Client: The site on my target, large ribosomal subunit protein uL23, includes an isoleucine at the very end of the chain. My binder is an antibody Fv.

Target: MEIIIKPVLTEKMTALTDKQRKVAFIVAKEANKIEIKKAVEAMYGVNVLAVNTQRYQGTAKSRYTKAGVISGRTNSFKKAIVTLAEGDSIDFFSNI

Starting design: VH: EVKLQESGPSLVKPSQTLSLTCSVTGDSKYKYQISWIRQFPGNRLEYMGFVNYDGDTNYNPSLKSRISITRDTSKNQYYLDLNSVTTEDTAVYYCANQKMRYWGQGTTVTVSS VL: DIELTQSPATLSVTPGNSVSISCRASQSVTDSLGKTYLFWYQQKSHESPRLLIKYASYLESGIPSRFSGSGSGTDFTLSINSVETEDLAVYFCQQSSSDTVTFGGGTKLEIK

Predicted complex (target, then binder):
Amino acid sequence: MEIIIKPVLTEKMTALTDKQRKVAFIVAKEANKIEIKKAVEAMYGVNVLAVNTQRYQGTAKSRYTKAGVISGRTNSFKKAIVTLAEGDSIDFFSNI
Amino acid sequence: EVKLQESGPSLVKPSQTLSLTCSVTGDSKYKYQISWIRQFPGNRLEYMGFVNYDGDTNYNPSLKSRISITRDTSKNQYYLDLNSVTTEDTAVYYCANQKMRYWGQGTTVTVSS
Amino acid sequence: DIELTQSPATLSVTPGNSVSISCRASQSVTDSLGKTYLFWYQQKSHESPRLLIKYASYLESGIPSRFSGSGSGTDFTLSINSVETEDLAVYFCQQSSSDTVTFGGGTKLEIK
């Protein structure tokens, strides 16, 4: 199971990257902060100072059918915000 | 700490394919980004290309017709193939991570009849 | 490709003195946001290159503070303040601002 699923590249997270050396990822729900740190350091060759995680429970959804109401949730996920050492950077849009 | 080590033949005949392996000491559940660099006699360094974490490659255009970088992530091994070698391919070959922070020891390859 | 021209090719110094090594790029290696993709490496005899300076001016972890880098755009300098005998090496600049990665030709630092 991969620890790092994908980066979060929203406009808000791009601003954090530029100012605070923070990069966000969608990560495996069972991953802990130590695993996330090691994975980011291995994958991108950067030094990680801190990892902060947030769990998202998914959104409750209901829909109506001719048989009745169906209730459920969208998929849950874990987000990690990784703080890089000074002088380290991850650029998702560069060739290297 | 990530450690890298190159292995392969030290002597290759002209026109053959040079094949090298980079072994990465680390947990194989992490997908590494690995670059290959060579150093000619006289110290000149040439970047050859890399494989990124999702398996895509980028090659130096001067080598694009002859080079292949592949991997077996379950073995934590990364491979360089260079086809149709000549004596001009004699060099020390290094693997490194993509940021070139961690380098292997290098392996010397001589292309000679 | 972006060519990197290093000067001087060879430099001799007495320990305790300071030196500067120049790297000139044929095109800017600084992007519109001010990020500079210029790196410095040290290579001692029979060793692989060692990263010293990231993004023109950031010291890599574990590198002595007597090393520093400066510059932007096309002109860059590696400075070694109070050279020590262990600094005997070849020094390379490297850029990754374009589709290709290139290295300078190297500067050999000799100790008198």

Consultant: That isoleucine offers a nonpolar patch, and the site also takes in a helix and acidic loops. All structures and binding changes here are computed, with no measurement to confirm them. H: and L: mark the heavy and light chains, each numbered sequentially; target residues have no prefix.

Client: What would you expect H:Y32V/H:Y53G to do to binding, if anything?

Consultant: Probably nothing, so the starting design stays. Valine only grazes A42, where tyrosine rested, and glycine gives up M43 and Y44. New contacts, H:R101 with V46 and L:S96 with I96, may compensate.

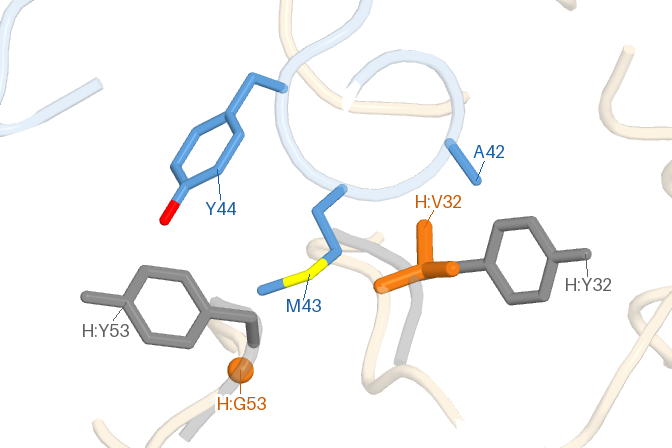
H:Y32V/H:Y53G beside A42, M43 and Y44, with old side chains gray, new ones orange and target residues blue. These views use one predicted model apiece and draw its polar contacts as dashes; the description keeps to bonds found in a majority of the models.

Client: Is the H:Y32R/L:Y37F mutant a poorer binder than the best design so far?

Consultant: Yes, far poorer by prediction. H:Y32 lay against A42 and L:Y37 brushed D91, but the mutant has no reliable placement. A charge beside alanine or the lost hydroxyl could be responsible.

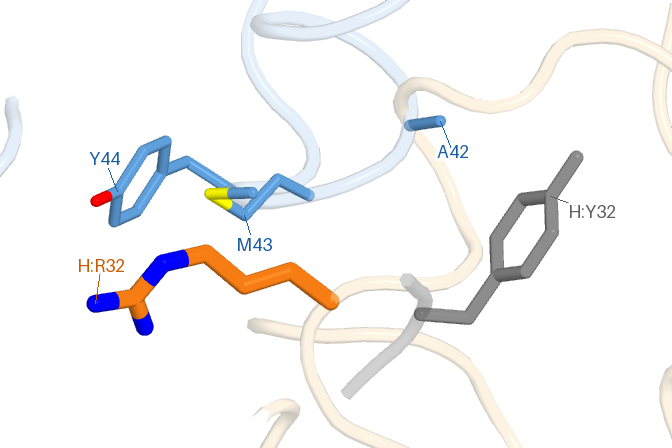
H:Y32R laid onto the earlier pose, near A42, M43 and Y44.

Client: Pick the word for H:R101H/L:S61N: stronger or weaker?

Consultant: Weaker, as modelled, with an uncertain pose. H:R101 hydrogen-bonded to the G45 backbone and formed a salt bridge with D88, whereas L:S61 only skimmed N47. I suspect the shorter, mostly neutral histidine, though the changes aren't separated.

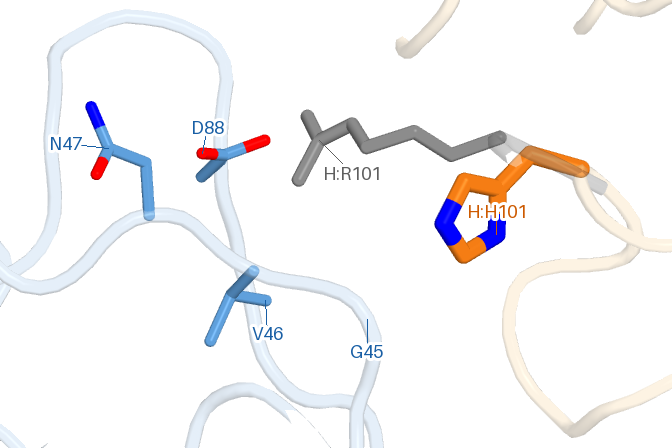
H:R101H near G45, V46, N47 and D88.

Client: Is the H:K99L mutant a stronger or weaker binder?

Consultant: Predicted weaker. Lysine donated a hydrogen bond to the S89 backbone, which a leucine side chain cannot do. That may be why no dependable pose emerges.

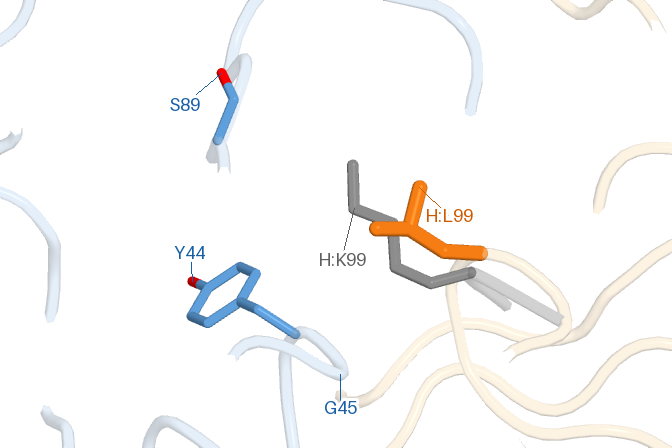
H:K99L laid onto the earlier pose, near Y44, G45 and S89.

Client: Weaker or stronger: the binder with H:Y30W/H:Q98N?

Consultant: Much weaker, computationally. H:Y30 lay along K38, A39 and A42 on the helix, and H:Q98 met I96. Tryptophan may be too bulky or asparagine too short; the pose is too uncertain to say.

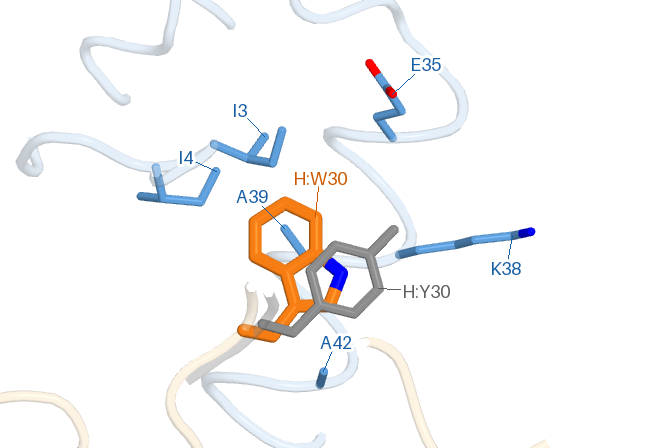
H:Y30W laid onto the earlier pose, near I3, E35, K38, A39 and A42.

Client: Predict which way L:K54H shifts affinity.

Consultant: Upward; affinity likely rises, making this the best design so far. The framework lysine formed a salt bridge with D88. Histidine instead sits against G87 and D88 and hydrogen-bonds to the G87 backbone. Glycine leaves its backbone accessible, so a close-fitting ring may be worth more than an exposed charge pair. Elsewhere, H:Y30 trades A42 for I3 and E35, and H:Q98 gains Y44.

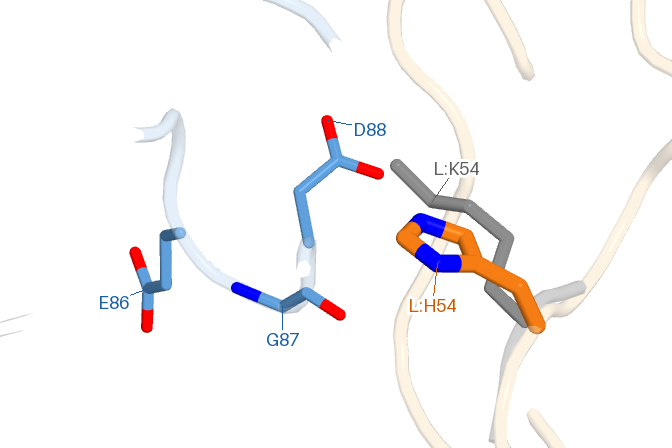
L:K54H beside E86, G87 and D88.

Client: What should H:Y32W/L:L33K do on top of that?

Consultant: Probably strengthen binding, and both changes carry forward. Tryptophan keeps the A42 contact with a broader ring, while lysine forms a salt bridge with D18 where leucine had no lasting contact. Either could outweigh the polar links lost from L:K35 to D91 and from L:Y55 to S89 and D91.

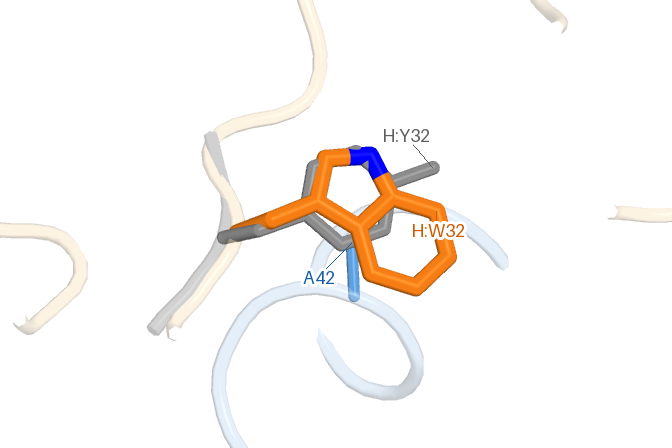
H:Y32W beside A42.

Client: Does L:K35R/L:D99G make a poorer binder?

Consultant: Yes, a much poorer one is predicted. Arginine hydrogen-bonds to S89, which lysine only grazed, and glycine brushes N95 and I96 where aspartate had no stable contact. Those gains don't explain the drop. It may reflect a shift on the helix, where H:K29 loses I3 and E35, and H:Y30 trades E35 for A42.

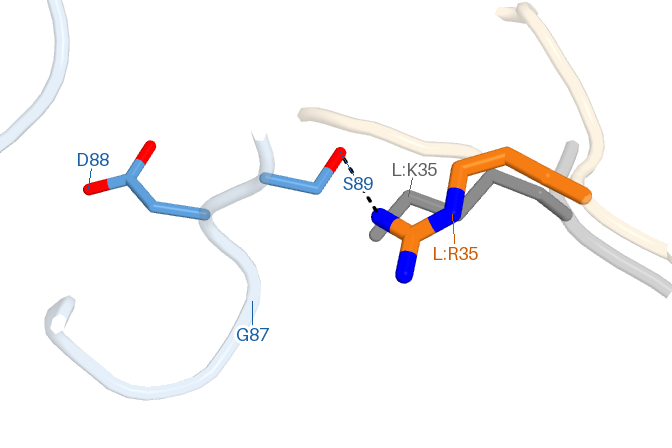
L:K35R near G87, D88 and S89.

Client: Which word fits H:F50L, stronger or weaker?

Consultant: Weaker, by a wide predicted margin, and with no trustworthy pose. Phenylalanine covered N95 and I96. Leucine is also hydrophobic, so the ring's size and flat face probably matter at the target's tail.

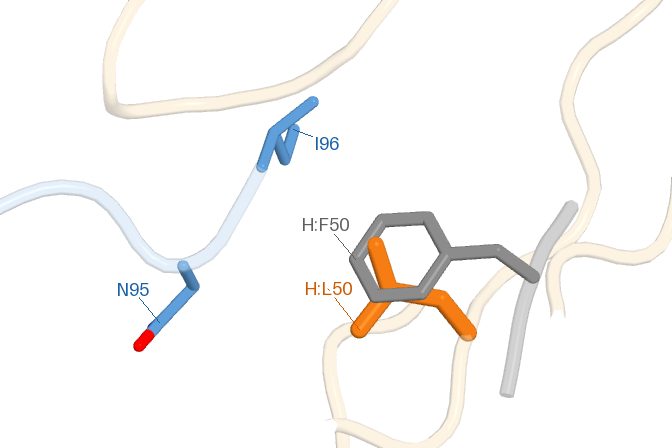
H:F50L beside N95 and I96.

Client: Is L:K35R/L:S98D stronger or weaker than the best design so far?

Consultant: Weaker, the prediction says. Arginine again bonds to S89, and aspartate drops serine's faint touch on I96. Gaining a hydrogen bond does not guarantee a better design.

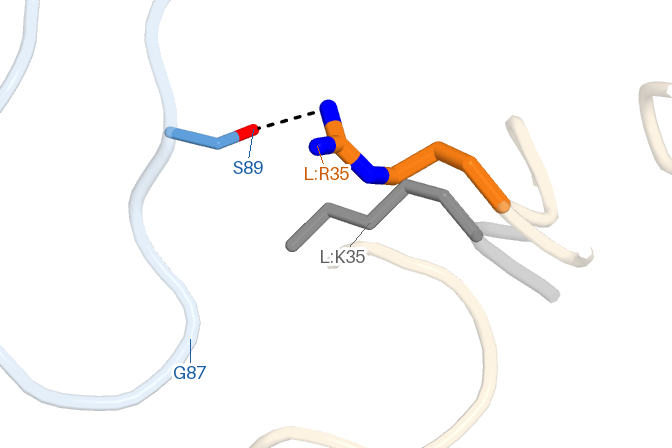
L:K35R near G87 and S89.

Client: Weaker or stronger with H:R101V?

Consultant: Far weaker, as computed, and the binder cannot be placed with confidence. Valine's side chain can supply neither the G45 hydrogen bond nor the D88 salt bridge. Together with the histidine mutant, this suggests the position needs arginine's reach and charge.

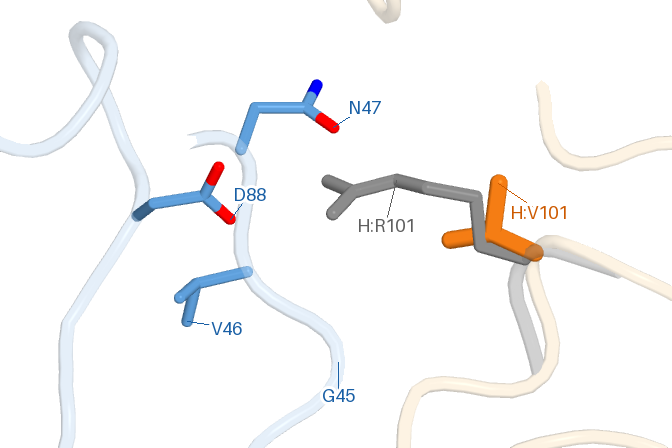
H:R101V laid onto the earlier pose, near G45, V46, N47 and D88.

Client: In which direction does L:S98D alone move affinity?

Consultant: Neither; affinity is likely unchanged, and serine stays. Its slight I96 contact seems dispensable. That points to L:K35R as the liability when the two were paired.

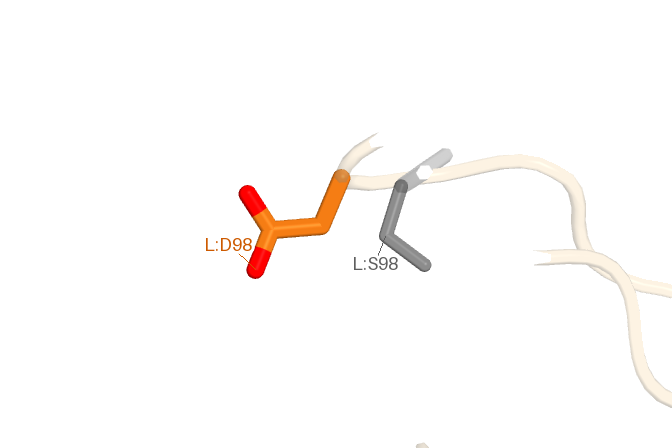
L:S98D, with no target residue close enough to be drawn.

Client: What do you expect from H:Y53H/H:M100F?

Consultant: Probably stronger binding, so this becomes the best design so far. Histidine keeps tyrosine's contacts with M43 and Y44. Phenylalanine reaches I96, whereas methionine made no consistent contact, although H:Y47 leaves I96 and L:Y55 loosens from G87. A ring against the isoleucine is a plausible gain, but neither change is isolated.

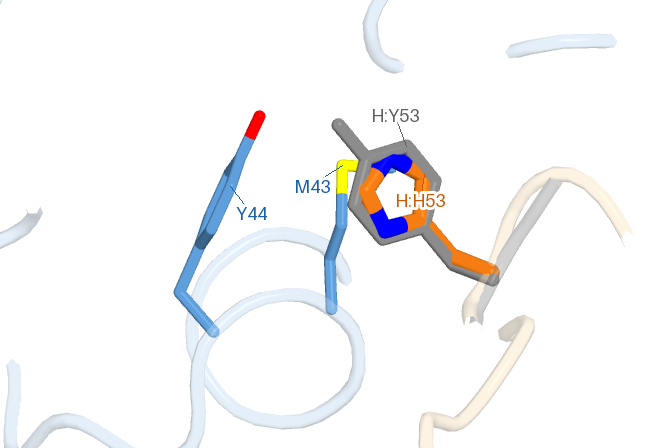
H:Y53H beside M43 and Y44.

Client: Is the H:W32Y/L:H54K mutant a poorer binder?

Consultant: Yes, far poorer in the model. Both changes restore starting residues. Tyrosine still meets A42, but lysine swaps histidine's fit on G87 for the D88 salt bridge. H:K29 also loses I3 and its salt bridge with E35. This fits the earlier gain from L:H54, though losing tryptophan may contribute.

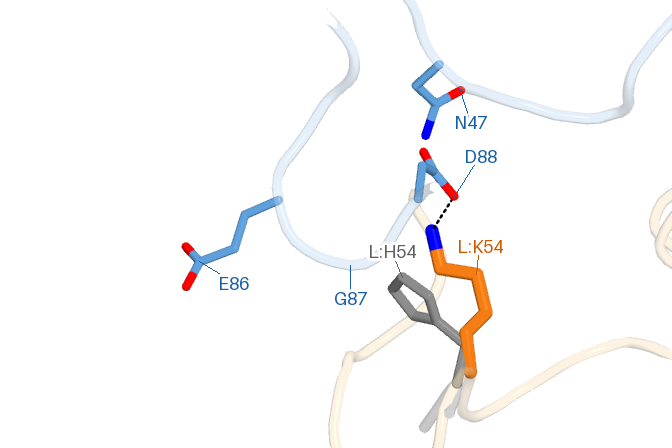
L:H54K near N47, E86, G87 and D88.

Client: Choose a word for L:Y55F/L:Y58I: stronger or weaker?

Consultant: Weaker, and greatly so by prediction. Phenylalanine skims G87 and S89 much as tyrosine did. Isoleucine keeps G87 but loses E86, and L:H54 slips off D88. This loop may need the broad ring of L:Y58, though the missing L:Y55 hydroxyl could also count.

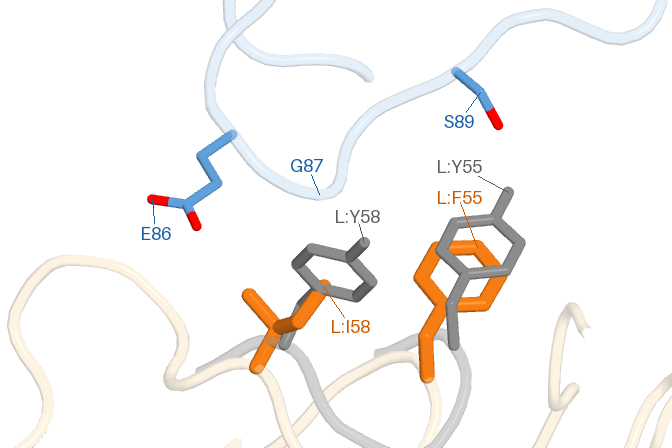
L:Y55F/L:Y58I beside E86, G87 and S89.

Client: Does H:Y30Q/H:F50L bind more strongly or more weakly?

Consultant: Much more weakly, as modelled. Glutamine leaves E35, K38 and A39, lying against E2, I3 and M43 and hydrogen-bonding to the I4 backbone. Leucine keeps I96 but loses N95, and H:K29 loses I3 and E35. H:F50L was already costly alone, so glutamine's share is unclear.

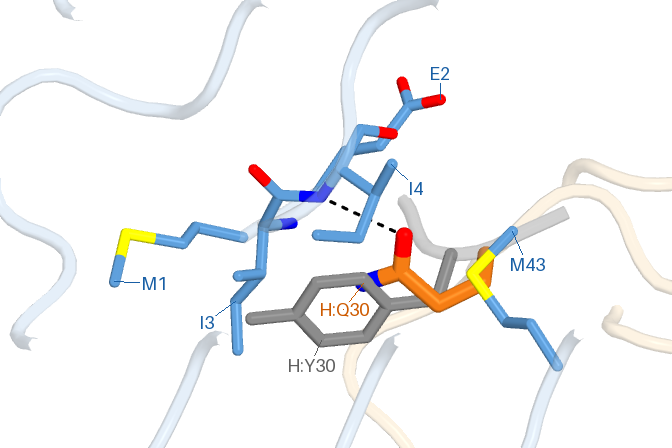
H:Y30Q near E2, I3, I4 and M43, with the old binder laid onto the new pose.

Client: Weaker or stronger with H:N58S/L:Y55W?

Consultant: Weaker is the prediction. Serine loses asparagine's light touch on N95, while tryptophan settles against G87 and hydrogen-bonds to its backbone, where tyrosine only grazed the loop. The contacts don't clearly explain the decline.

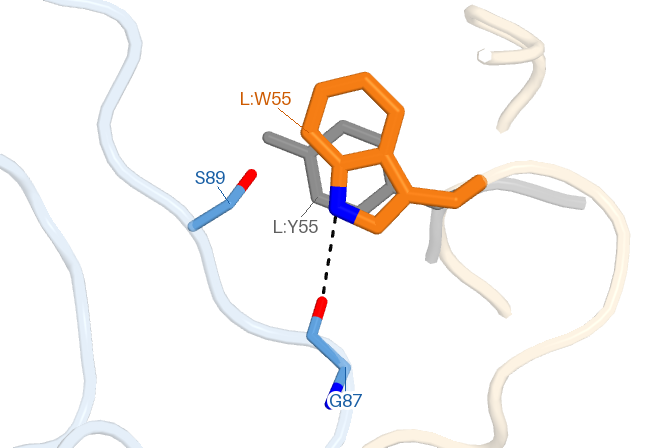
L:Y55W near G87 and S89.

Client: Which design is best overall?

Consultant: The one carrying H:Y32W/H:Y53H/H:M100F and L:L33K/L:K54H. It is predicted to bind far better than the start, with a moderately confident interface. The salt bridge from L:K33 to D18 is not among its final contacts.

Final design: VH: EVKLQESGPSLVKPSQTLSLTCSVTGDSKYKWQISWIRQFPGNRLEYMGFVNHDGDTNYNPSLKSRISITRDTSKNQYYLDLNSVTTEDTAVYYCANQKFRYWGQGTTVTVSS VL: DIELTQSPATLSVTPGNSVSISCRASQSVTDSKGKTYLFWYQQKSHESPRLLIHYASYLESGIPSRFSGSGSGTDFTLSINSVETEDLAVYFCQQSSSDTVTFGGGTKLEIK

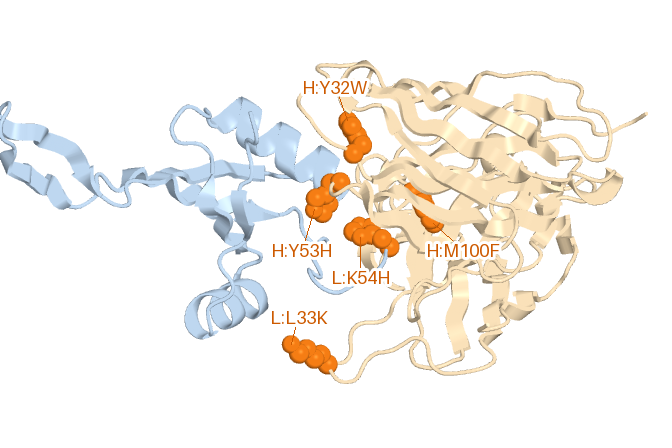
The whole final complex, with the target pale blue, the binder pale orange and side chains that differ from the start as orange spheres.

Client: So what does this target want from a binder?

Consultant: The predictions favor rings in three areas. At the tail, H:F50 covers N95 and I96, joined by H:F100 on I96. Along the helix, H:Y30 lies on E35, K38 and A39, H:W32 on A42, and H:H53 on M43 and Y44, though positions 32 and 53 tolerated small residues together. On the acidic loop, L:Y58 covers E86 and G87, and L:H54 bonds to the G87 backbone.

They also favor long, positive hydrogen-bond donors in particular places: H:R101 for G45 and D88, and H:K99 for the S89 backbone. H:K29 and H:K31 pair with E35 and E2, and several weaker mutants lose the H:K29 contacts.

Avoid leucine at H:F50 or H:K99, shortening H:R101, and probably arginine at L:K35. Don't assume that every available salt bridge helps, either: beside D88, the predictions prefer histidine to lysine at light-chain position 54.